# Minibinder substitutions against the flagellar repressor FlbT

A proline at the start of a helix marks this site on FlbT, a bacterial repressor of flagellar biogenesis. Around it lie nonpolar helical surfaces, polar loops and several acidic side chains. The starting minibinder has 63 residues and consists of two helices joined by a loop.

Target sequence: MALKISLKPNERMIIGGAVIRNGGKASEFHVENKVPILREKDILGEQDATTPCRNLYLVIQLMYIDEVNLSTYNNTYWELVKALVDAAPSMTPTLDSISECIVGGNYYQALKLTRDLIDYEEELIRHAG

Starting binder sequence: MRRISSRELLELHEALQRFLRRMLDELERNGSRLPPEELREIHRGFERASTANIEEVRRRIRQ

The predicted pose of the binder on its target:
Amino acid sequence: MALKISLKPNERMIIGGAVIRNGGKASEFHVENKVPILREKDILGEQDATTPCRNLYLVIQLMYIDEVNLSTYNNTYWELVKALVDAAPSMTPTLDSISECIVGGNYYQALKLTRDLIDYEEELIRHAG
Amino acid sequence: MRRISSRELLELHEALQRFLRRMLDELERNGSRLPPEELREIHRGFERASTANIEEVRRRIRQ
């Protein structure tokens, strides 16, 4: 079944690895086959990369949208995971789940789990001494 | 209680900056599915954010 997409003026989305930006008027269209889609609210912007886990989200987002460079992103992903586990061992169970998704190529689910980790990180940093 | 110290947070931010900077430099050299302008914008945004984060934590340590 085709998926109906409505975009606000100037709204961005990522579809099938393409980054698109709507024009000055609202648009509506159908996506007729299954492809990866990230709506603007799910795209991490430049000012949103303010925490370690948001940096991890950025890397996974790049894996999702730029598969031709997966080896580079994969190397960075594991470096980030090691640094996170070393600094915040309590993240390990969630990082393990995210990593299972990464190994299986399920980048959308990995992004969802990383959003949960970002929420946990906010609590951890709020209590930093 | 699980806590991270300001010095540990600084070291984490510095490590992440190294790793992501290297990654972004490699992407700009090798190309990507992203348009070059978008890749440069991601790189600039990352540099601004990571530099600001590090300076913020350093300020906390100095106090």

Every structure here, like every gain, loss or tie, is computed rather than measured. Each mutant is made from the incumbent, the best design so far, and compared with it.

## 1. L20→H

L20→H in the binder is predicted to weaken binding greatly. The leucine, on the first helix, rests against target N55, V59 and L80, whereas the histidine mutant cannot be placed reliably. A polar ring probably suits this largely nonpolar patch poorly.

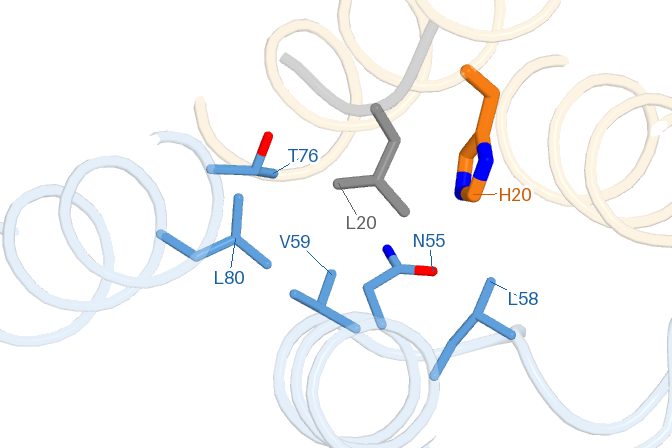
L20→H laid onto the incumbent's pose, with the old side chain gray, the new one orange and target N55, V59 and L80 among the residues in blue. Only one of the repeated predictions is pictured each time, with dashes for its possible hydrogen bonds; the text counts only contacts that most of the models share.

## 2. R2→M

As a variant of the incumbent, R2→M is expected to bind about equally well. Near the binder's N-terminus, arginine only grazes target L124, while methionine lies against S90, Y120 and L124. Binder I4 gains contact with target L124 and A128, and binder E26 loses its packing against target T72. The exchange brings no clear benefit, so arginine stays.

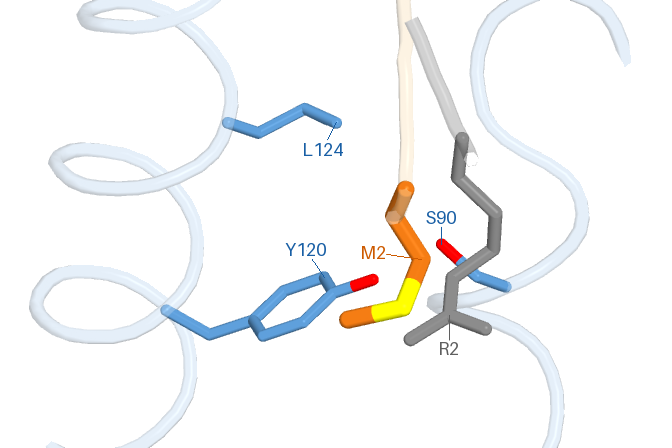
R2→M with target S90, Y120 and L124.

## 3. N53→L

Modelled with the target, N53→L appears to be a far weaker binder. On the second helix, asparagine touches target T50 and hydrogen-bonds to its backbone. With leucine, no dependable binding arrangement emerges. A branched, nonpolar side chain may be hard to accommodate so close to this target loop.

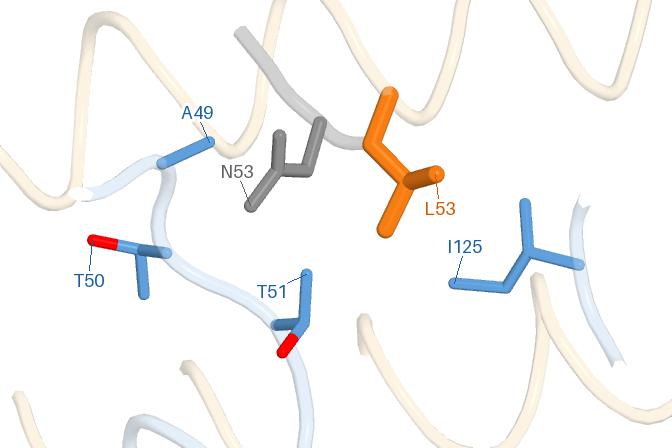
N53→L with target A49, T50, T51 and I125.

## 4. N53→G

The computed outcome of N53→G is a much more stable complex. Glycine gives up the hydrogen bond and scarcely reaches target T50, but binder H13 now bonds to that residue's backbone. Binder I4 also meets target L124, and binder A49 meets target Q47. Removing the side chain plausibly lets the binder settle more snugly. This mutant becomes the incumbent.

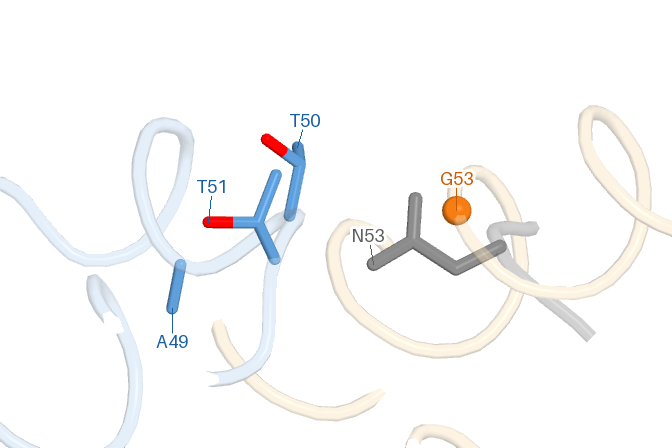
N53→G with target A49, T50 and T51.

## 5. M23→L

M23→L leaves the design a much weaker binder in the prediction. Methionine extends from the first helix among target V59, Y73 and T76, and the leucine mutant has no convincing fit. Both residues are hydrophobic, so shape is the likely cause: leucine branches where methionine is slender and flexible.

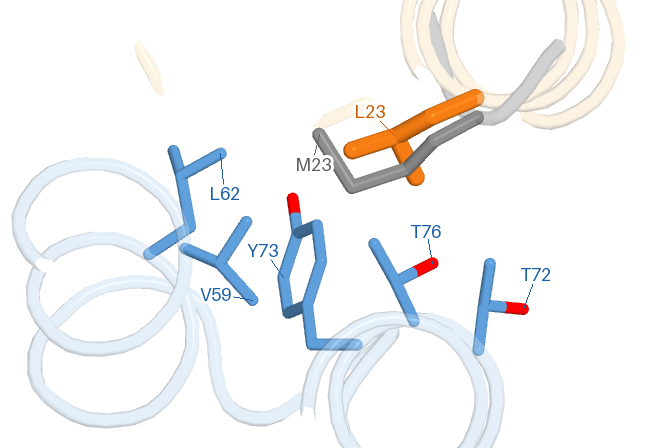
M23→L with target V59, L62, Y73 and T76.

## 6. L12→F

L12→F sharply weakens predicted binding. This first-helix leucine nestles among target P52, A83, L84 and A87. With phenylalanine the binder's placement becomes uncertain, which suggests that this nonpolar hollow is too tight for an aromatic ring.

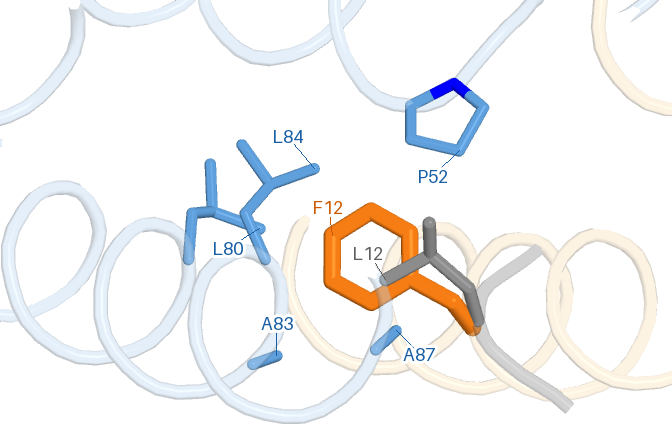
L12→F with target P52, A83, L84 and A87.

## 7. I4→K

Compared with the incumbent, I4→K is expected to be a far weaker binder. Isoleucine, in the binder's N-terminal loop, covers target A87 and L124, and the lysine mutant yields no trustworthy complex. A charged side chain is presumably a poor replacement on these nonpolar residues, even when it comes from a loop.

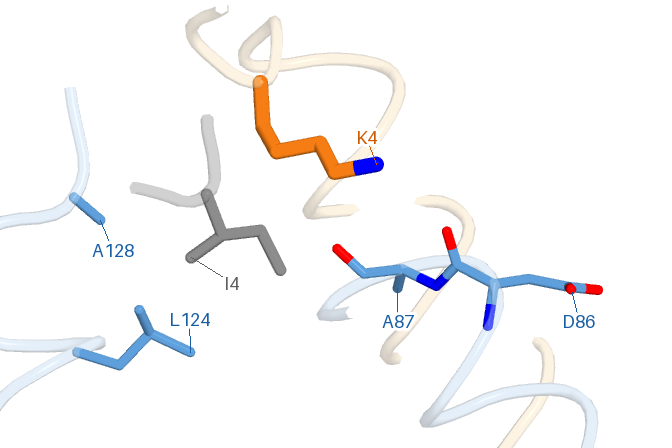
I4→K laid onto the incumbent's pose, with target D86, A87, L124 and A128.

## 8. G45→A

In the modelled complex, G45→A looks like a much weaker binder. Glycine on the second helix just brushes target E46, and alanine makes fuller contact. However, binder H13 loses its hydrogen bond to target T50, and binder L20 loses contact with target V59 and L80. The added methyl group may act as a wedge that disturbs the first helix's fit.

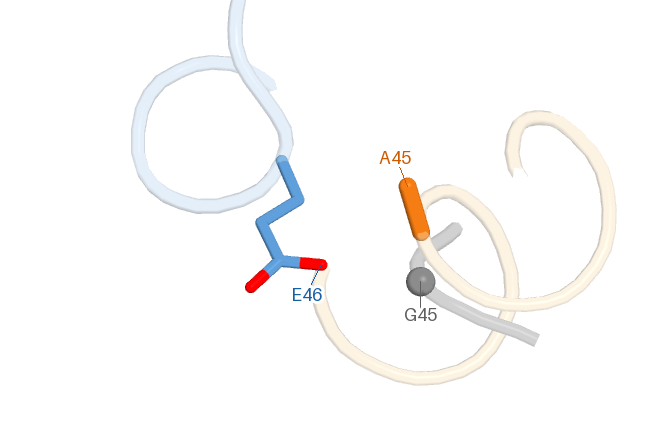
G45→A with target E46.

## 9. L9→F

L9→F is computed to destabilize the complex severely. Leucine, early in the first helix, leans on target I125, while the phenylalanine mutant finds no well-defined position. The larger ring may crowd the target's C-terminal helix, though there are no reliable new contacts to confirm this.

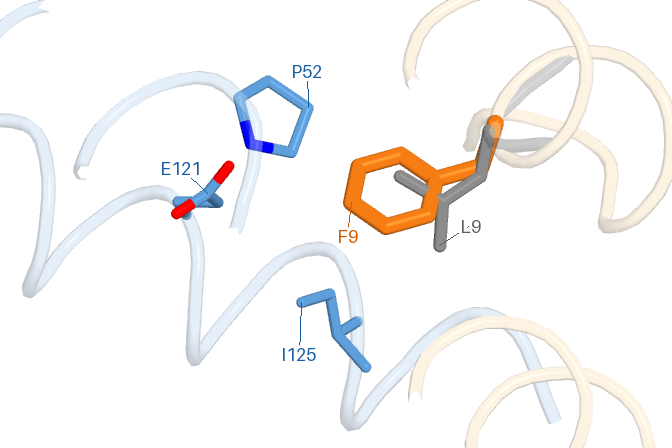
L9→F with target P52, E121 and I125.

## 10. F19→L

F19→L leaves predicted binding about as good as before. Either side chain reaches from the first helix to target E79 and L80, so this spot seems not to need an aromatic ring. The incumbent keeps phenylalanine.

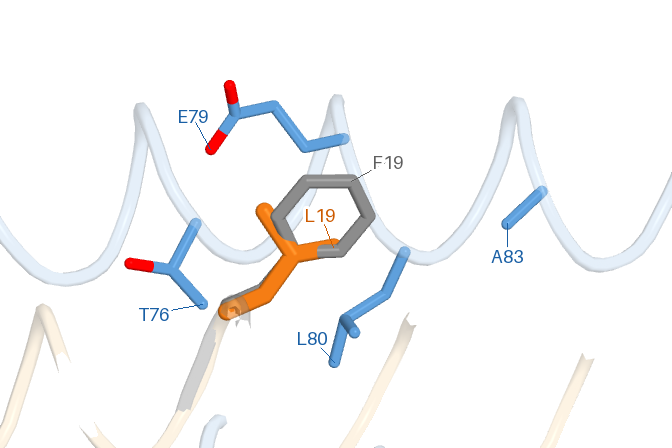
F19→L with target T76, E79, L80 and A83.

## 11. L16→F

L16→F in the binder is predicted to weaken binding. Leucine, midway along the first helix, touches target P52 and L80. Phenylalanine retains these and adds target N55, A83 and L84. The wider reach may reflect crowding, with more bulk between the helices than fits comfortably.

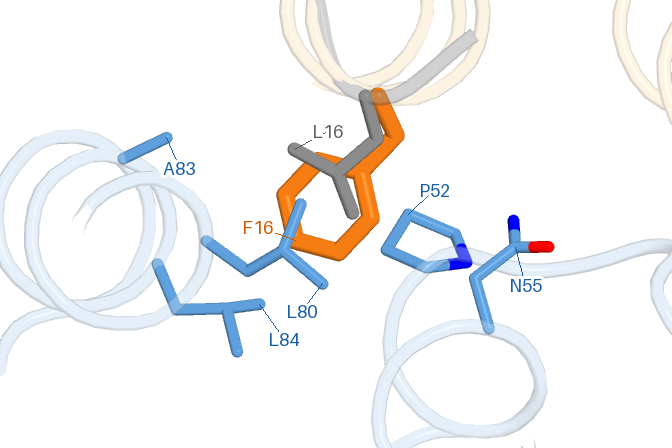
L16→F with target P52, N55, L80, A83 and L84.

## 12. L20→H

Made this time in the incumbent carrying G53, L20→H is again expected to bind far more weakly. Leucine's contacts with target N55, V59 and L80 give way to an uncertain placement. The same result in both backgrounds supports the inference that this patch prefers a nonpolar side chain.

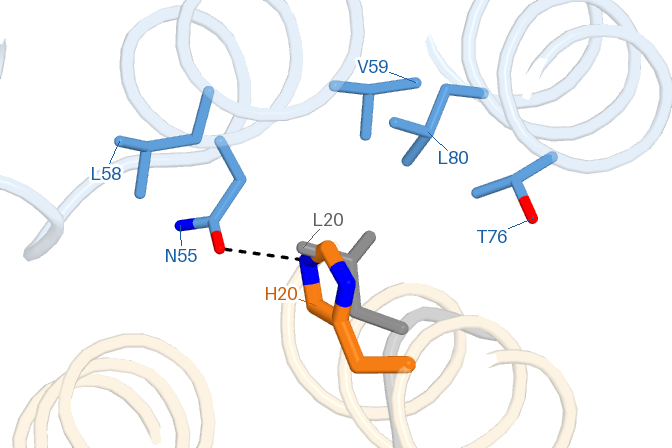
L20→H with target N55, L58, V59, T76 and L80.

## 13. R2→H

Modelled against the target, R2→H seems little different as a binder. In this incumbent the arginine lies against target P89, whereas histidine only skims target L124. Together with the methionine result, this suggests that position 2 contributes little. The substitution is not kept.

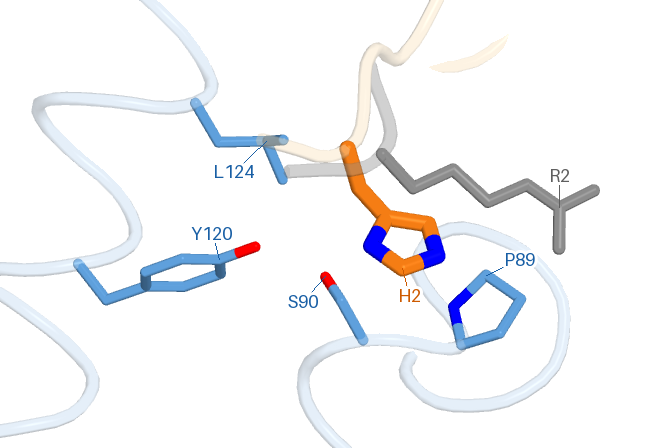
R2→H with target P89, S90, Y120 and L124.

## 14. F46→L

The predicted outcome of F46→L is a far less stable complex. Phenylalanine on the second helix contacts target A49, and the leucine mutant cannot be positioned with any certainty. That modest contact hardly explains so large a loss. The ring might also help hold the binder's own helices together.

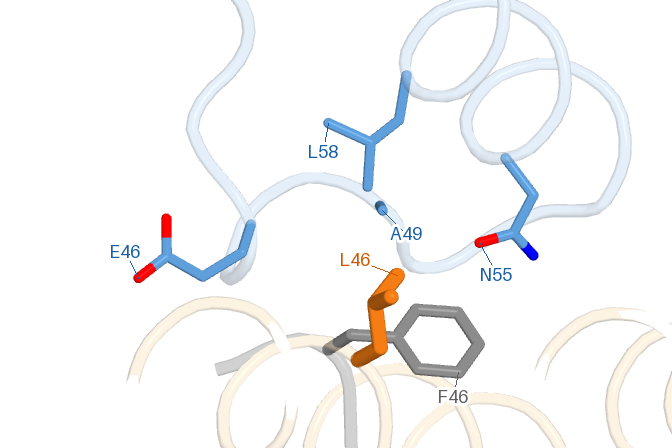
F46→L with target E46, A49, N55 and L58.

## 15. A49→N

A49→N leaves the binder with weaker computed binding. The second-helix alanine sits against target Q47 and the target's own A49. Asparagine hydrogen-bonds to the backbone of target E46 and touches target A49 and T50. As with G45→A, binder H13 loses its bond to target T50, and binder L20 parts from target V59 and L80. Added bulk here apparently costs more than the new bond repays.

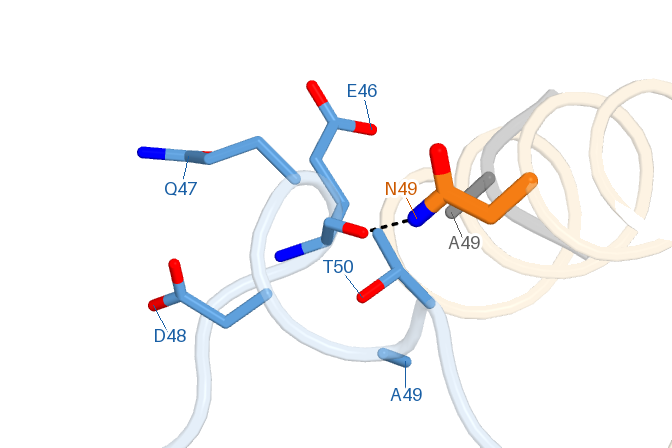
Binder A49→N with target E46, Q47, A49 and T50.

## 16. L16→A

L16→A is predicted to strengthen binding. Alanine keeps the contact with target P52 and gives up target L80, while binder L20 gains target T76. The hydrogen bonds from binder H13 to target T50 and from binder E26 to target T72 disappear. The contacts alone do not explain the gain, but alanine, leucine and phenylalanine rank from smallest to largest, which points to limited room. This mutant, which also carries G53, becomes the incumbent.

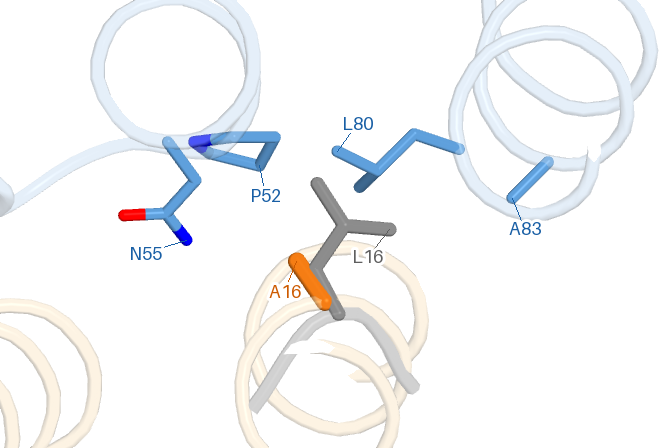
L16→A with target P52, N55, L80 and A83.

## 17. S6→M

As a variant of the new incumbent, S6→M is expected to be about equally effective. Serine, at the start of the first helix, shares a main-chain hydrogen bond with target G129. Methionine replaces this with packing against target A128 and G129, and binder I4 also reaches A128. The changes seem to offset one another, and serine stays.

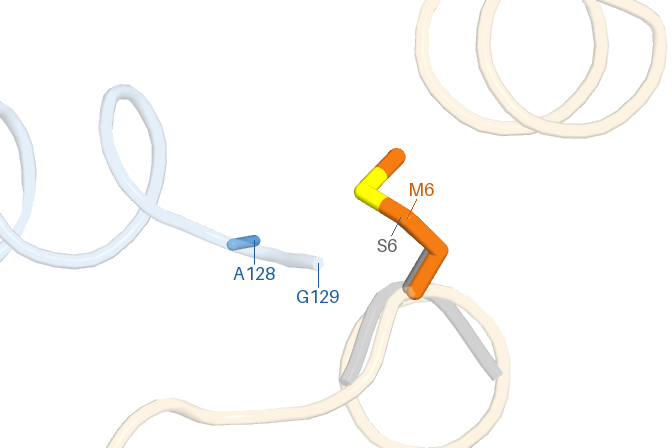
S6→M with target A128 and G129.

## 18. L27→S

In the modelled complex, L27→S appears to bind much like the incumbent. Leucine, late in the first helix, lies against target N69 and Y73, while serine touches Y73 and hydrogen-bonds to it. Binder N30 and S32 gain hydrogen bonds to target N69 and D66 respectively, and binder F46 meets target L58. Binder L20 loses target L80, and binder R33 loses target V68. Polar contacts may make up for lost packing at this edge. The substitution is not carried forward.

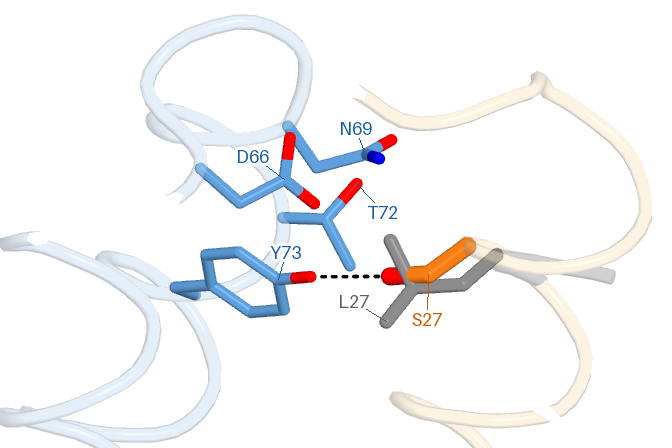
L27→S with target D66, N69, T72 and Y73.

## 19. S6→P

S6→P leaves the computed stability of the complex about unchanged. Proline rests against target A128 and G129, while the main-chain hydrogen bonds from binder positions 4 and 6 to G129 are lost. Proline often fits well at the start of a helix, and the target's terminus is probably adaptable. The incumbent stands.

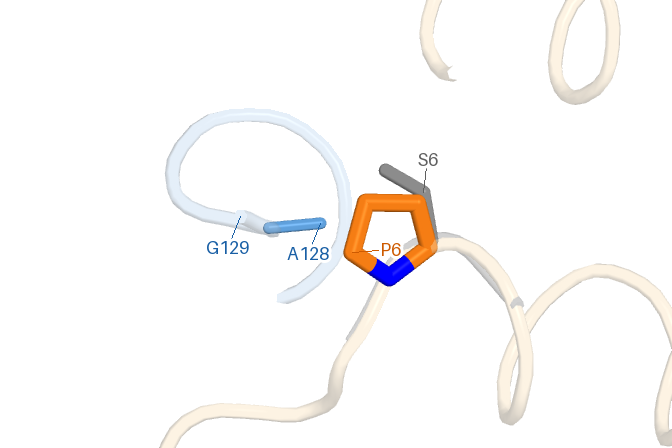
S6→P with target A128 and G129.

## The best design and what FlbT wants

The best design in the series is L16→A + N53→G, which is predicted to bind far better than the start and has a confidently modelled interface.

Final binder sequence: MRRISSRELLELHEAAQRFLRRMLDELERNGSRLPPEELREIHRGFERASTAGIEEVRRRIRQ

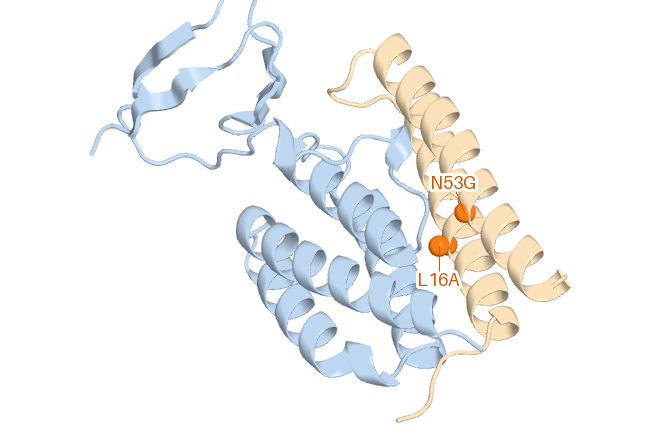
The whole final complex, with the target pale blue, the binder pale orange and the substitutions L16→A + N53→G as orange spheres.

The predictions favor a binder whose first helix presents a precisely sized hydrophobic face: L9 against target I125, L12 in the hollow by target P52 and A87, L20 over target V59 and L80, and M23 among target V59, Y73 and T76. They also favor a nonpolar I4 against target A87 and L124, and an aromatic F46 on the second helix. Salt bridges from binder R22 to target E79 and from binder R33 to target E67 border this face, although no mutant tests them.

Where the chains appear to come closest, the predictions favor small binder residues: alanine at 16 beside target P52, and glycine at 45, alanine at 49 and glycine at 53 along the target stretch from E46 to T50. Binder positions 2, 6, 19 and 27 tolerate the alternatives tried. The predicted liabilities are phenylalanine at 9, 12 or 16, lysine at 4, histidine at 20, leucine at 23 or 46, and extra bulk at the small positions, even when it adds a contact or a hydrogen bond.